# Antibody Fv design against an RNA polymerase sigma factor

The target was an RNA polymerase sigma factor from Alteromonadales: MDIIESKLIAKVIVDENHHAFAKLVNLHQSQIRNYARRLCKGDNALADDISQETFITAFEKVKNYDARGSFIGWLLTICYRHFLQYIRKNKFVLNDDPIEIQITDNIEPQILIEQALYYVTHEERSAITLNSNFGHTHQEISKIMQLPIGTVKSHISRGKAKIAELLSEKNVDNSKDKKRGAA

The starting Fv, numbered sequentially along each chain (H: for heavy, L: for light, no prefix for the target), was: VH: EVQLVESGGDLVKPGGSLKLSCAASGFREEIPMPSWVRQTPDKRLEWVATIYEDGSSTYYPDTVKGRFTISRDNAKNTLYLQMSSLKSEDTAMYYCTRPGFAFFGGFGTFAYWGQGTSVTVSS VL: NIMMTQSPSSLAVSAGEKVTMNCKSSQSLSLSVSKKQSLAWYQQKPGQSPKLLIYWASTRISGVPDRFTGSGSGTDFTLTISSVQTEDLAVYYCHQYLTSSNTTFGGGTKLEIK

This is the structural model for those sequences.
């Protein structure tokens, strides 16, 4: 990305510079925490856990960072890997009960869409978040999630279709054209 | 030679307002997520507010949420705490703090502390 | 909303004695993958600001003497001073930092030297 980030990474690699790494955390922690929150369906405690594990791993393994990719992309890769490890270890934590969308008359459209993301698979949720919120290409998402590019495209397409259908039928009041028109 | 210096503590009547400042020096580069922590007269420590380095997110416990606002001016390397609707329970020594490297991904320990500024809320 | 309970609230010992103080949380402080314990210990000497001694339950900050040992996991933690020095007169606080929106301190243990 930029010269400032590259200098910070070099300081961490060369002498385990804790202040340089703290600055890297500050640059990226909002994005990593927001990604983790979406993965975890709004479970903030779990998202903070996974976010902290992401940066612990990044500090320990920064010498393995491939500068040909973006640093945020590398962090997202670690974050997704930790999330997958968590759900494998705790199979019954994330996918049990249906999450009711709490629709009020004045709910912000971004919040409504975020709640709708909880009804898709975690692969669909991850791919949509990385594409729509982070602006990553399908190729970059393929690398982050370690999935074939066709699979990434399928997750995004199916997930967006499911969200659109959900919002058109699930009590998105009689002004559903308003919400669809804003997209 | 990191230094954090709080100022602005005073005697205030209930319902009043006060703005605390914390000037930082000796940092070559920014430390993430500075915070305010207070110590009440019975010596209990209470976290009060945290702000991200870029000001994008703020966090507060329920005891002060809606009454206190943390902010920062990165050009002046200064942290602020705007307090309003003050109560006698807000009487405390207010410390400015910053984390070390010990906590990645958001919230961490309070590694650097100032000397504190005293706030008394009394009629 | 994680409650932190310290015991005892105070104690007095002679220099050279071993001291153990306890901290209990209302829920586990363990991170899910690394199993690091989100628990810190602070020392506050009279008239001074708190000073971070230990993080991750057992990792000493650089410059903290070896006589200070933190241990424990899950919900039960201890701070041990193996041979108390006169300069250790302080209040000791435990602190949980599991999430960014909920960080709390124990009530403190006051250590006095006879």

Every structure and outcome described here came from computation, and none from measurement.

1. The first candidate carried L:S32R in CDR-L1 and scored below the starting design, which remained the template, the best design so far. The serine had hydrogen-bonded to target D49 through both its backbone and its side chain. The arginine could not be placed reliably, so disruption of those bonds was only a possible explanation.

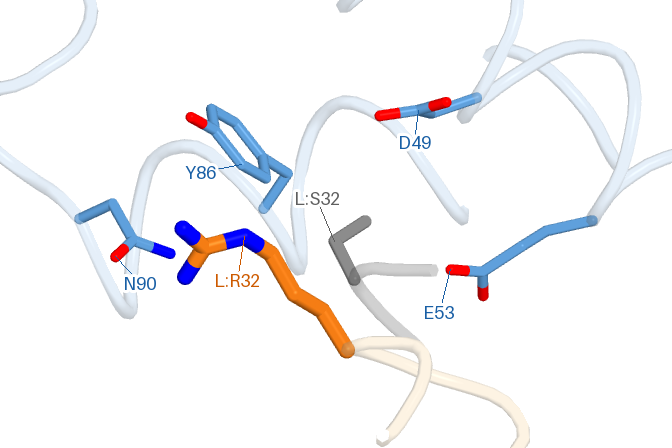
L:S32R near D49, E53, Y86 and N90, with the old side chain gray, the new one orange and target residues blue. In every panel, a dashed line is a polar contact in that particular model; a bond that most other predictions lack is treated as absent in the text.

2. The substitution L:S101D, in CDR-L3, was predicted to improve binding and entered the template. The serine had made no consistent contact with the target, while the aspartate lay close to D48. Two neighboring negative charges would ordinarily repel, so the contacts did not explain the gain.

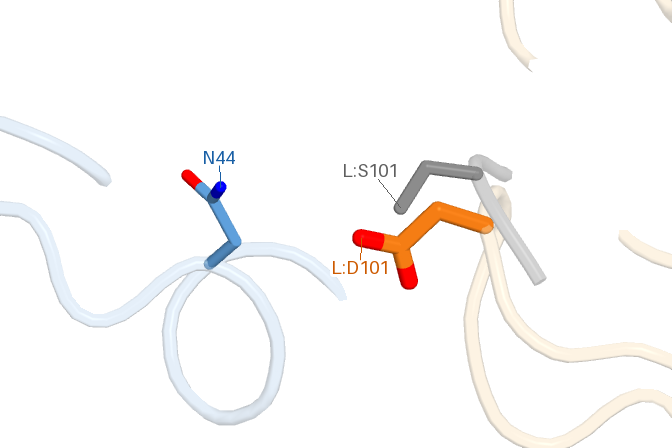
L:S101D beside target N44.

3. With H:Y52R in CDR-H2, the candidate scored below the template. The tyrosine had rested against R33. The arginine did too, adding a hydrogen bond to Q29 and a salt bridge to D48, but it set one positive charge beside another. The binder shifted: H:S56 and H:S57 gained bonds to R33, while L:S32 lost its bonds to D49 and L:L31 left Q52. Repulsion and the disturbed light chain may have outweighed the new contacts.

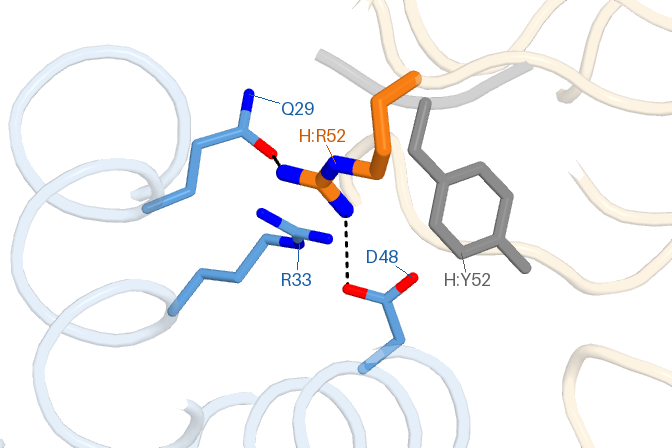
H:Y52R with target Q29, R33 and D48, the old binder overlaid on the new pose.

4. In CDR-H3, H:G105I left predicted binding about the same, and the template kept its glycine. Neither residue engaged the target consistently, which suggested that the added hydrocarbon had found no surface to cover.

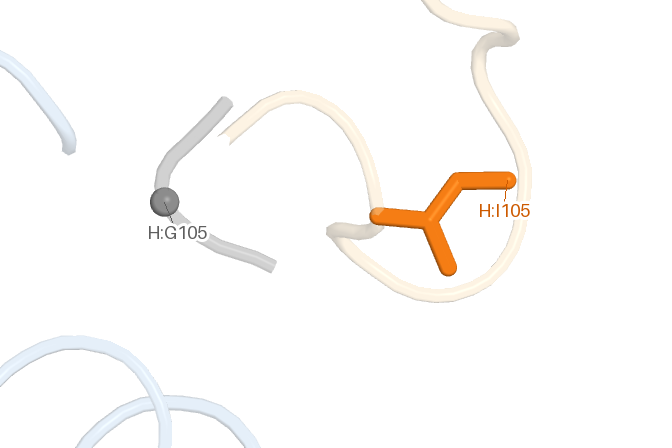
H:G105I, the old binder overlaid on the new pose, with no target residue near enough to draw.

5. Together, H:E29V in CDR-H1 and L:S30A in CDR-L1 were predicted to diminish binding and were dropped. The glutamate had lain against K23 and formed a salt bridge with it; valine touched H19 and K23 but offered no charge. Position L:30 had no persistent contact in either form. The missing salt bridge was a plausible cause, although neither substitution was tested alone.

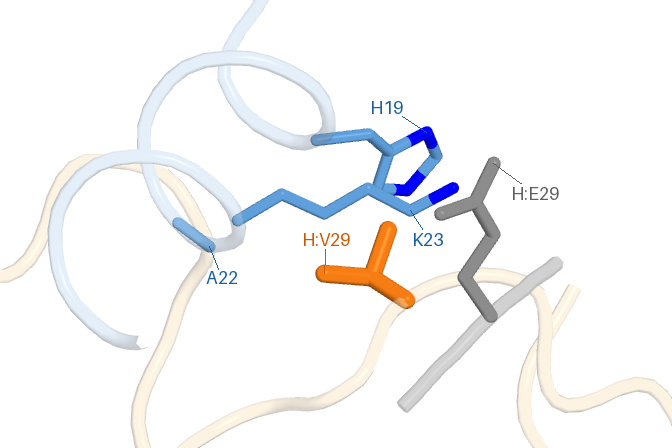
H:E29V with target H19, A22 and K23, the old binder overlaid on the new pose.

6. Next came L:L31G in CDR-L1, which was predicted to stabilize the complex and was carried forward. Leucine had packed against Q52 and E53, whereas glycine only grazed D49. Elsewhere, H:Y59 gained a hydrogen bond to R37, the H:A102 backbone bonded to Q52, and L:S32 settled against Y86. In exchange, L:S32 lost a bond to D49, and both it and L:V33 lost backbone bonds to E53. Glycine's small size and flexibility may have let the loops seat more favorably.

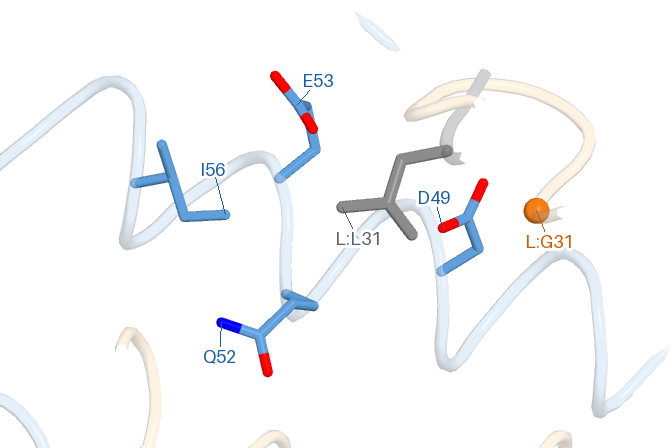
L:L31G among target D49, Q52, E53 and I56.

7. The candidate bearing H:D54L in CDR-H2 scored far below the template. Aspartate had hydrogen-bonded to S30, while leucine merely brushed L27. The H:A102 backbone also lost its bond to Q52, though H:F104 gained contact with I56. A hydrophobic side chain with little to bury itself against probably suited this polar spot poorly.

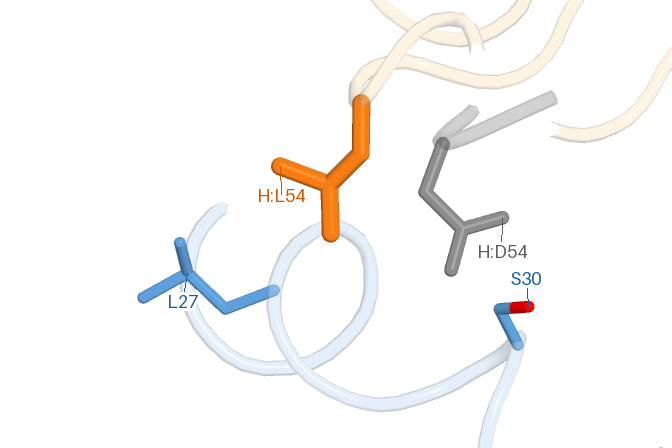
H:D54L beside target L27 and S30.

8. H:E29W, in CDR-H1, was predicted to impair binding and was set aside. Glutamate had leaned on K23, but tryptophan found no lasting partner. H:E53 gained contacts with S30, while the bond from H:A102 to Q52 disappeared. This single substitution supported the inference that an acidic side chain suited the neighborhood of the lysine.

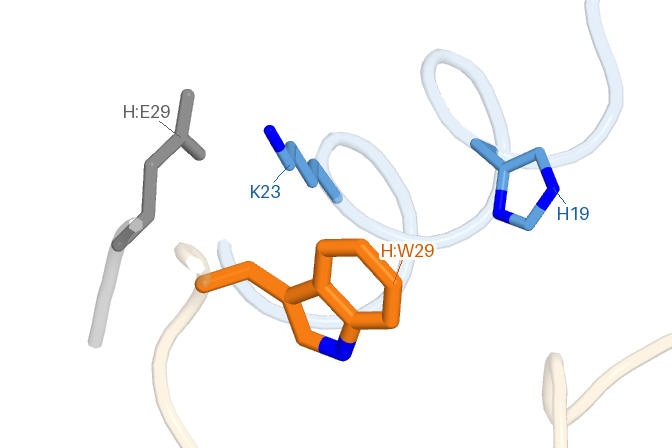
H:E29W with target H19 and K23, the old binder overlaid on the new pose.

9. Combining H:E29K with H:A102M in CDR-H3 was predicted to destabilize the complex, so the template stood. Glutamate had contacted K23, and alanine had touched V25 while bonding to Q52 through its backbone. Neither replacement held on to the target. Lysine may have been repelled by K23, or methionine may have been too long for the alanine's place; the two effects could not be separated.

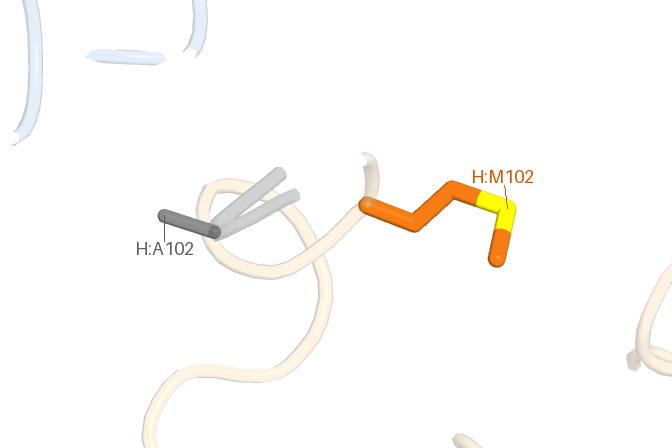
H:A102M, the old binder overlaid on the new pose, with no target residue near enough to draw.

10. The H:Y52N candidate scored about level with the template and was not adopted. Tyrosine had covered S30 and R33 and hydrogen-bonded to the latter; asparagine only skimmed them. The bonds from H:D54 to S30 and from H:Y59 to R37 also went. The contacts did not explain this tolerance, but the position apparently accepted a smaller neutral residue more readily than arginine.

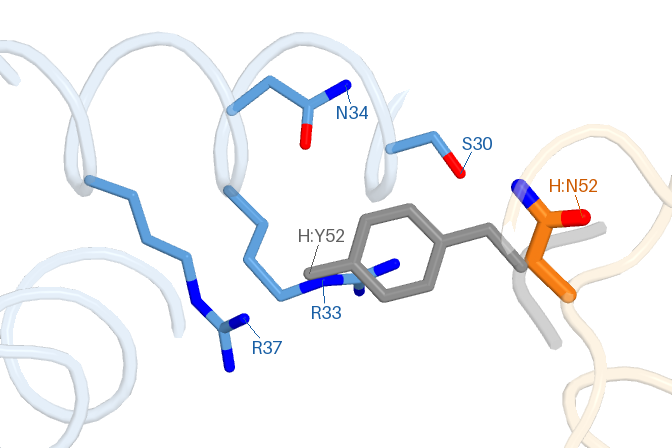
H:Y52N near target S30, R33, N34 and R37.

11. Back in CDR-L3, L:D101F was predicted to diminish binding, and the aspartate stayed. In this template it formed a salt bridge with R37 and a hydrogen bond with N44, despite still lying near D48. Phenylalanine simply rested on N44, and H:A102 lost its bond to Q52. The site seemed to reward a carboxylate's polar interactions over aromatic bulk.

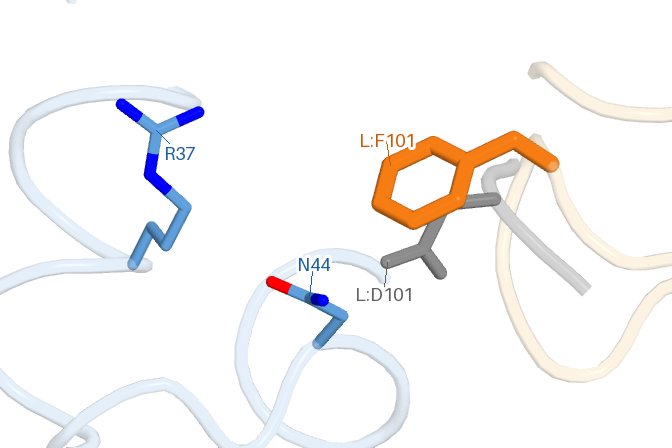
L:D101F beside target R37 and N44.

12. The pairing of L:S32R in CDR-L1 with L:T99S in CDR-L3 was predicted to boost binding, and both joined the template. At L:32, arginine kept the backbone bond to D49 and traded serine's contact with Y86 for a salt bridge to D43 and packing against L46. At L:99, serine touched N44 and A45 as threonine had. H:M33 gained contact with Q29, while H:F107 left Q52 and F55, and L:D101 lost its salt bridge. Because L:S32R alone had scored below the starting design, its effect may have depended on L:T99S or the intervening substitutions. Neither member of the pair could take sole credit.

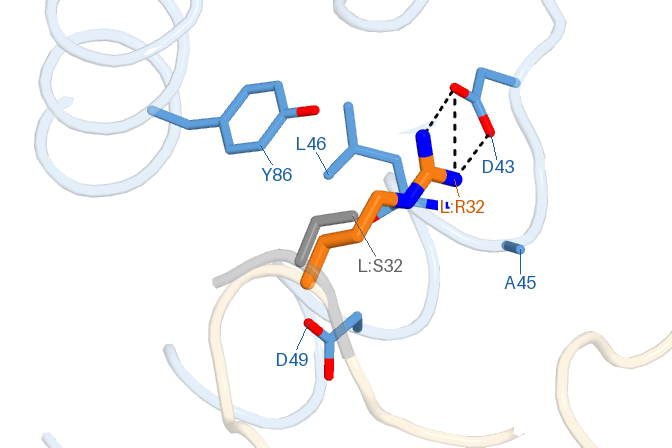
L:S32R among target D43, A45, L46, D49 and Y86.

13. H:S57D in CDR-H2 plus L:L98Y in CDR-L3 made little difference to predicted binding, and neither was kept. At H:57, a hydrogen bond to N34 gave way to salt bridges with R33 and R37, while tyrosine preserved leucine's contact with A45. H:R28 reached H19, but H:M33 came away from Q29 and R33, and H:Y52 from S30. The lost packing may have offset the new charge pairs.

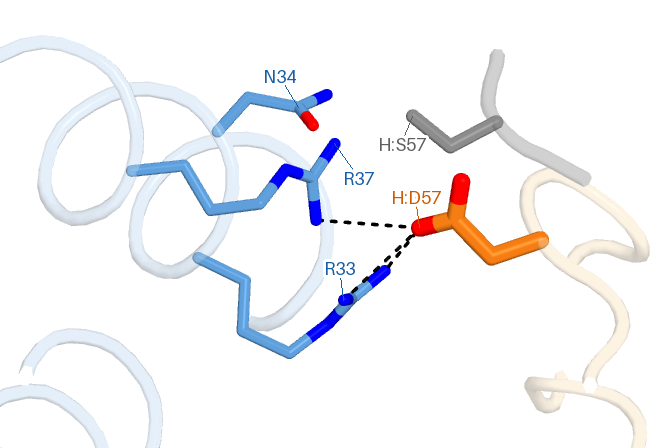
H:S57D near target R33, N34 and R37.

14. Tried on the current template, H:G105I again scored about the same and was not retained. Glycine had just reached Q52, and isoleucine made no regular contact. Hydrogen bonds from the H:E30 backbone to N26, and from H:S56 and H:S57 to N34, vanished without evident cost, suggesting that they contributed little.

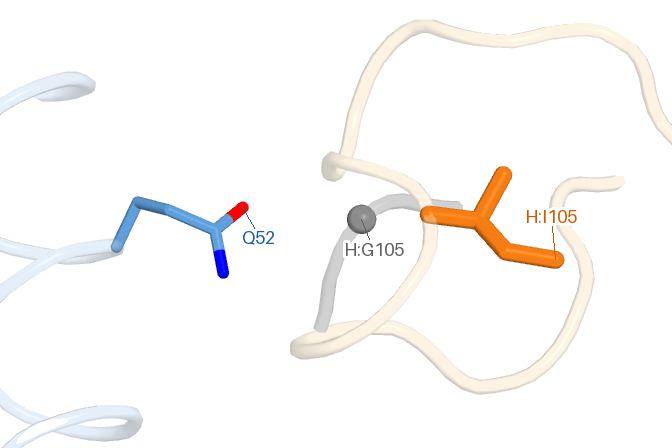
H:G105I beside target Q52.

15. Predicted binding was essentially unchanged by H:F103Y in CDR-H3, so the template held. Phenylalanine had nestled against H18, F21 and F59, whereas the more polar tyrosine lightly touched H18 and A22. H:E30 lost its bond to N26 and H:Y52 its contact with N34, but H:F107 regained Q52 and F55, perhaps compensating.

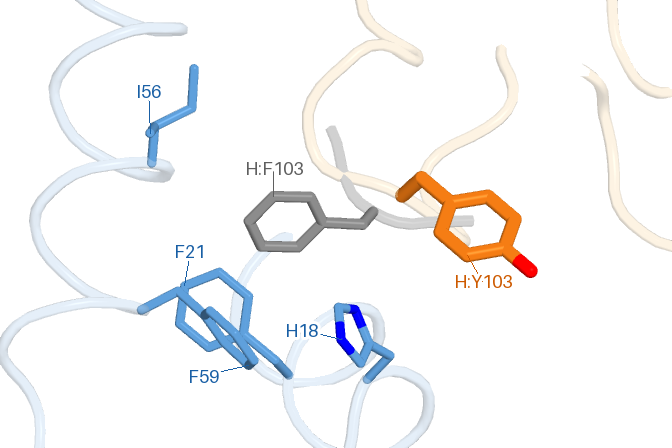
H:F103Y among target H18, F21, I56 and F59.

16. With H:D54N in CDR-H2, the candidate scored on a par with the template and did not replace it. Aspartate's bond to S30 was lost, and asparagine made no stable contact. H:E30 also let go of N26, as H:Y52 and H:S56 did of N34. Losing the S30 bond was therefore unlikely to explain leucine's large penalty by itself; keeping a small polar residue seemed to matter more.

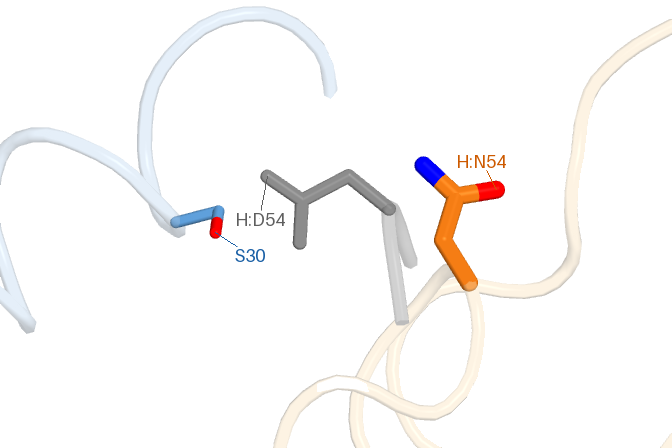
H:D54N beside target S30.

The best design overall was candidate 12, which carried L:L31G, L:S32R, L:T99S and L:S101D with an unchanged heavy chain. It scored far above the starting design, and its interface was modelled with confidence. Its sequence was: VH: EVQLVESGGDLVKPGGSLKLSCAASGFREEIPMPSWVRQTPDKRLEWVATIYEDGSSTYYPDTVKGRFTISRDNAKNTLYLQMSSLKSEDTAMYYCTRPGFAFFGGFGTFAYWGQGTSVTVSS VL: NIMMTQSPSSLAVSAGEKVTMNCKSSQSLSGRVSKKQSLAWYQQKPGQSPKLLIYWASTRISGVPDRFTGSGSGTDFTLTISSVQTEDLAVYYCHQYLSSDNTTFGGGTKLEIK

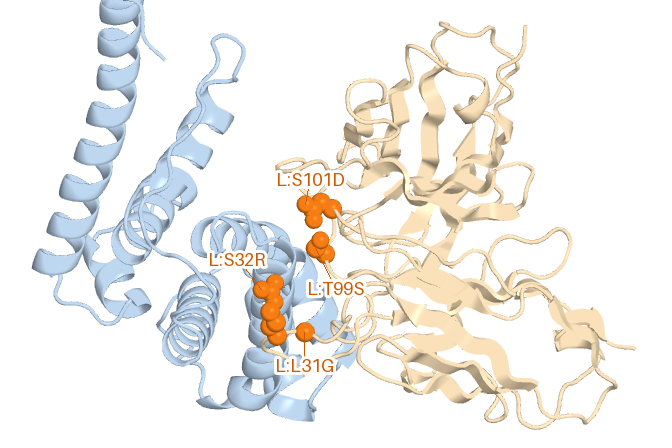
The whole final complex, with the target pale blue, the binder pale orange and side chains that differ from the start as orange spheres.

The predictions favored a binder that met the target's hydrophobic helical surface with aromatic rings. H:F104 covered F21, V25, F55, I56 and F59, flanked by H:F101, H:F103 and H:F107, although only H:F103 was varied, and it tolerated tyrosine. On the polar surface, they favored glutamate at H:29 beside K23, neutral tyrosine or asparagine at H:52 beside R33, and aspartate or asparagine at H:54 near S30.

In the light chain, they favored glycine at L:31 and aspartate at L:101 beside N44. Arginine at L:32, reaching D43, was favored only in that setting and alongside serine at L:99. The backbone from L:32 to L:34 bonded to D49, L:V33 lay against I50, E53 and Y86, and L:S100 bonded to R37 and D48.

The predictions weighed most heavily against leucine at H:54, and also against arginine at H:52, tryptophan at H:29 and phenylalanine at L:101. Both pairs that removed H:E29 were disfavored, and extra bulk at H:105 brought no predicted benefit.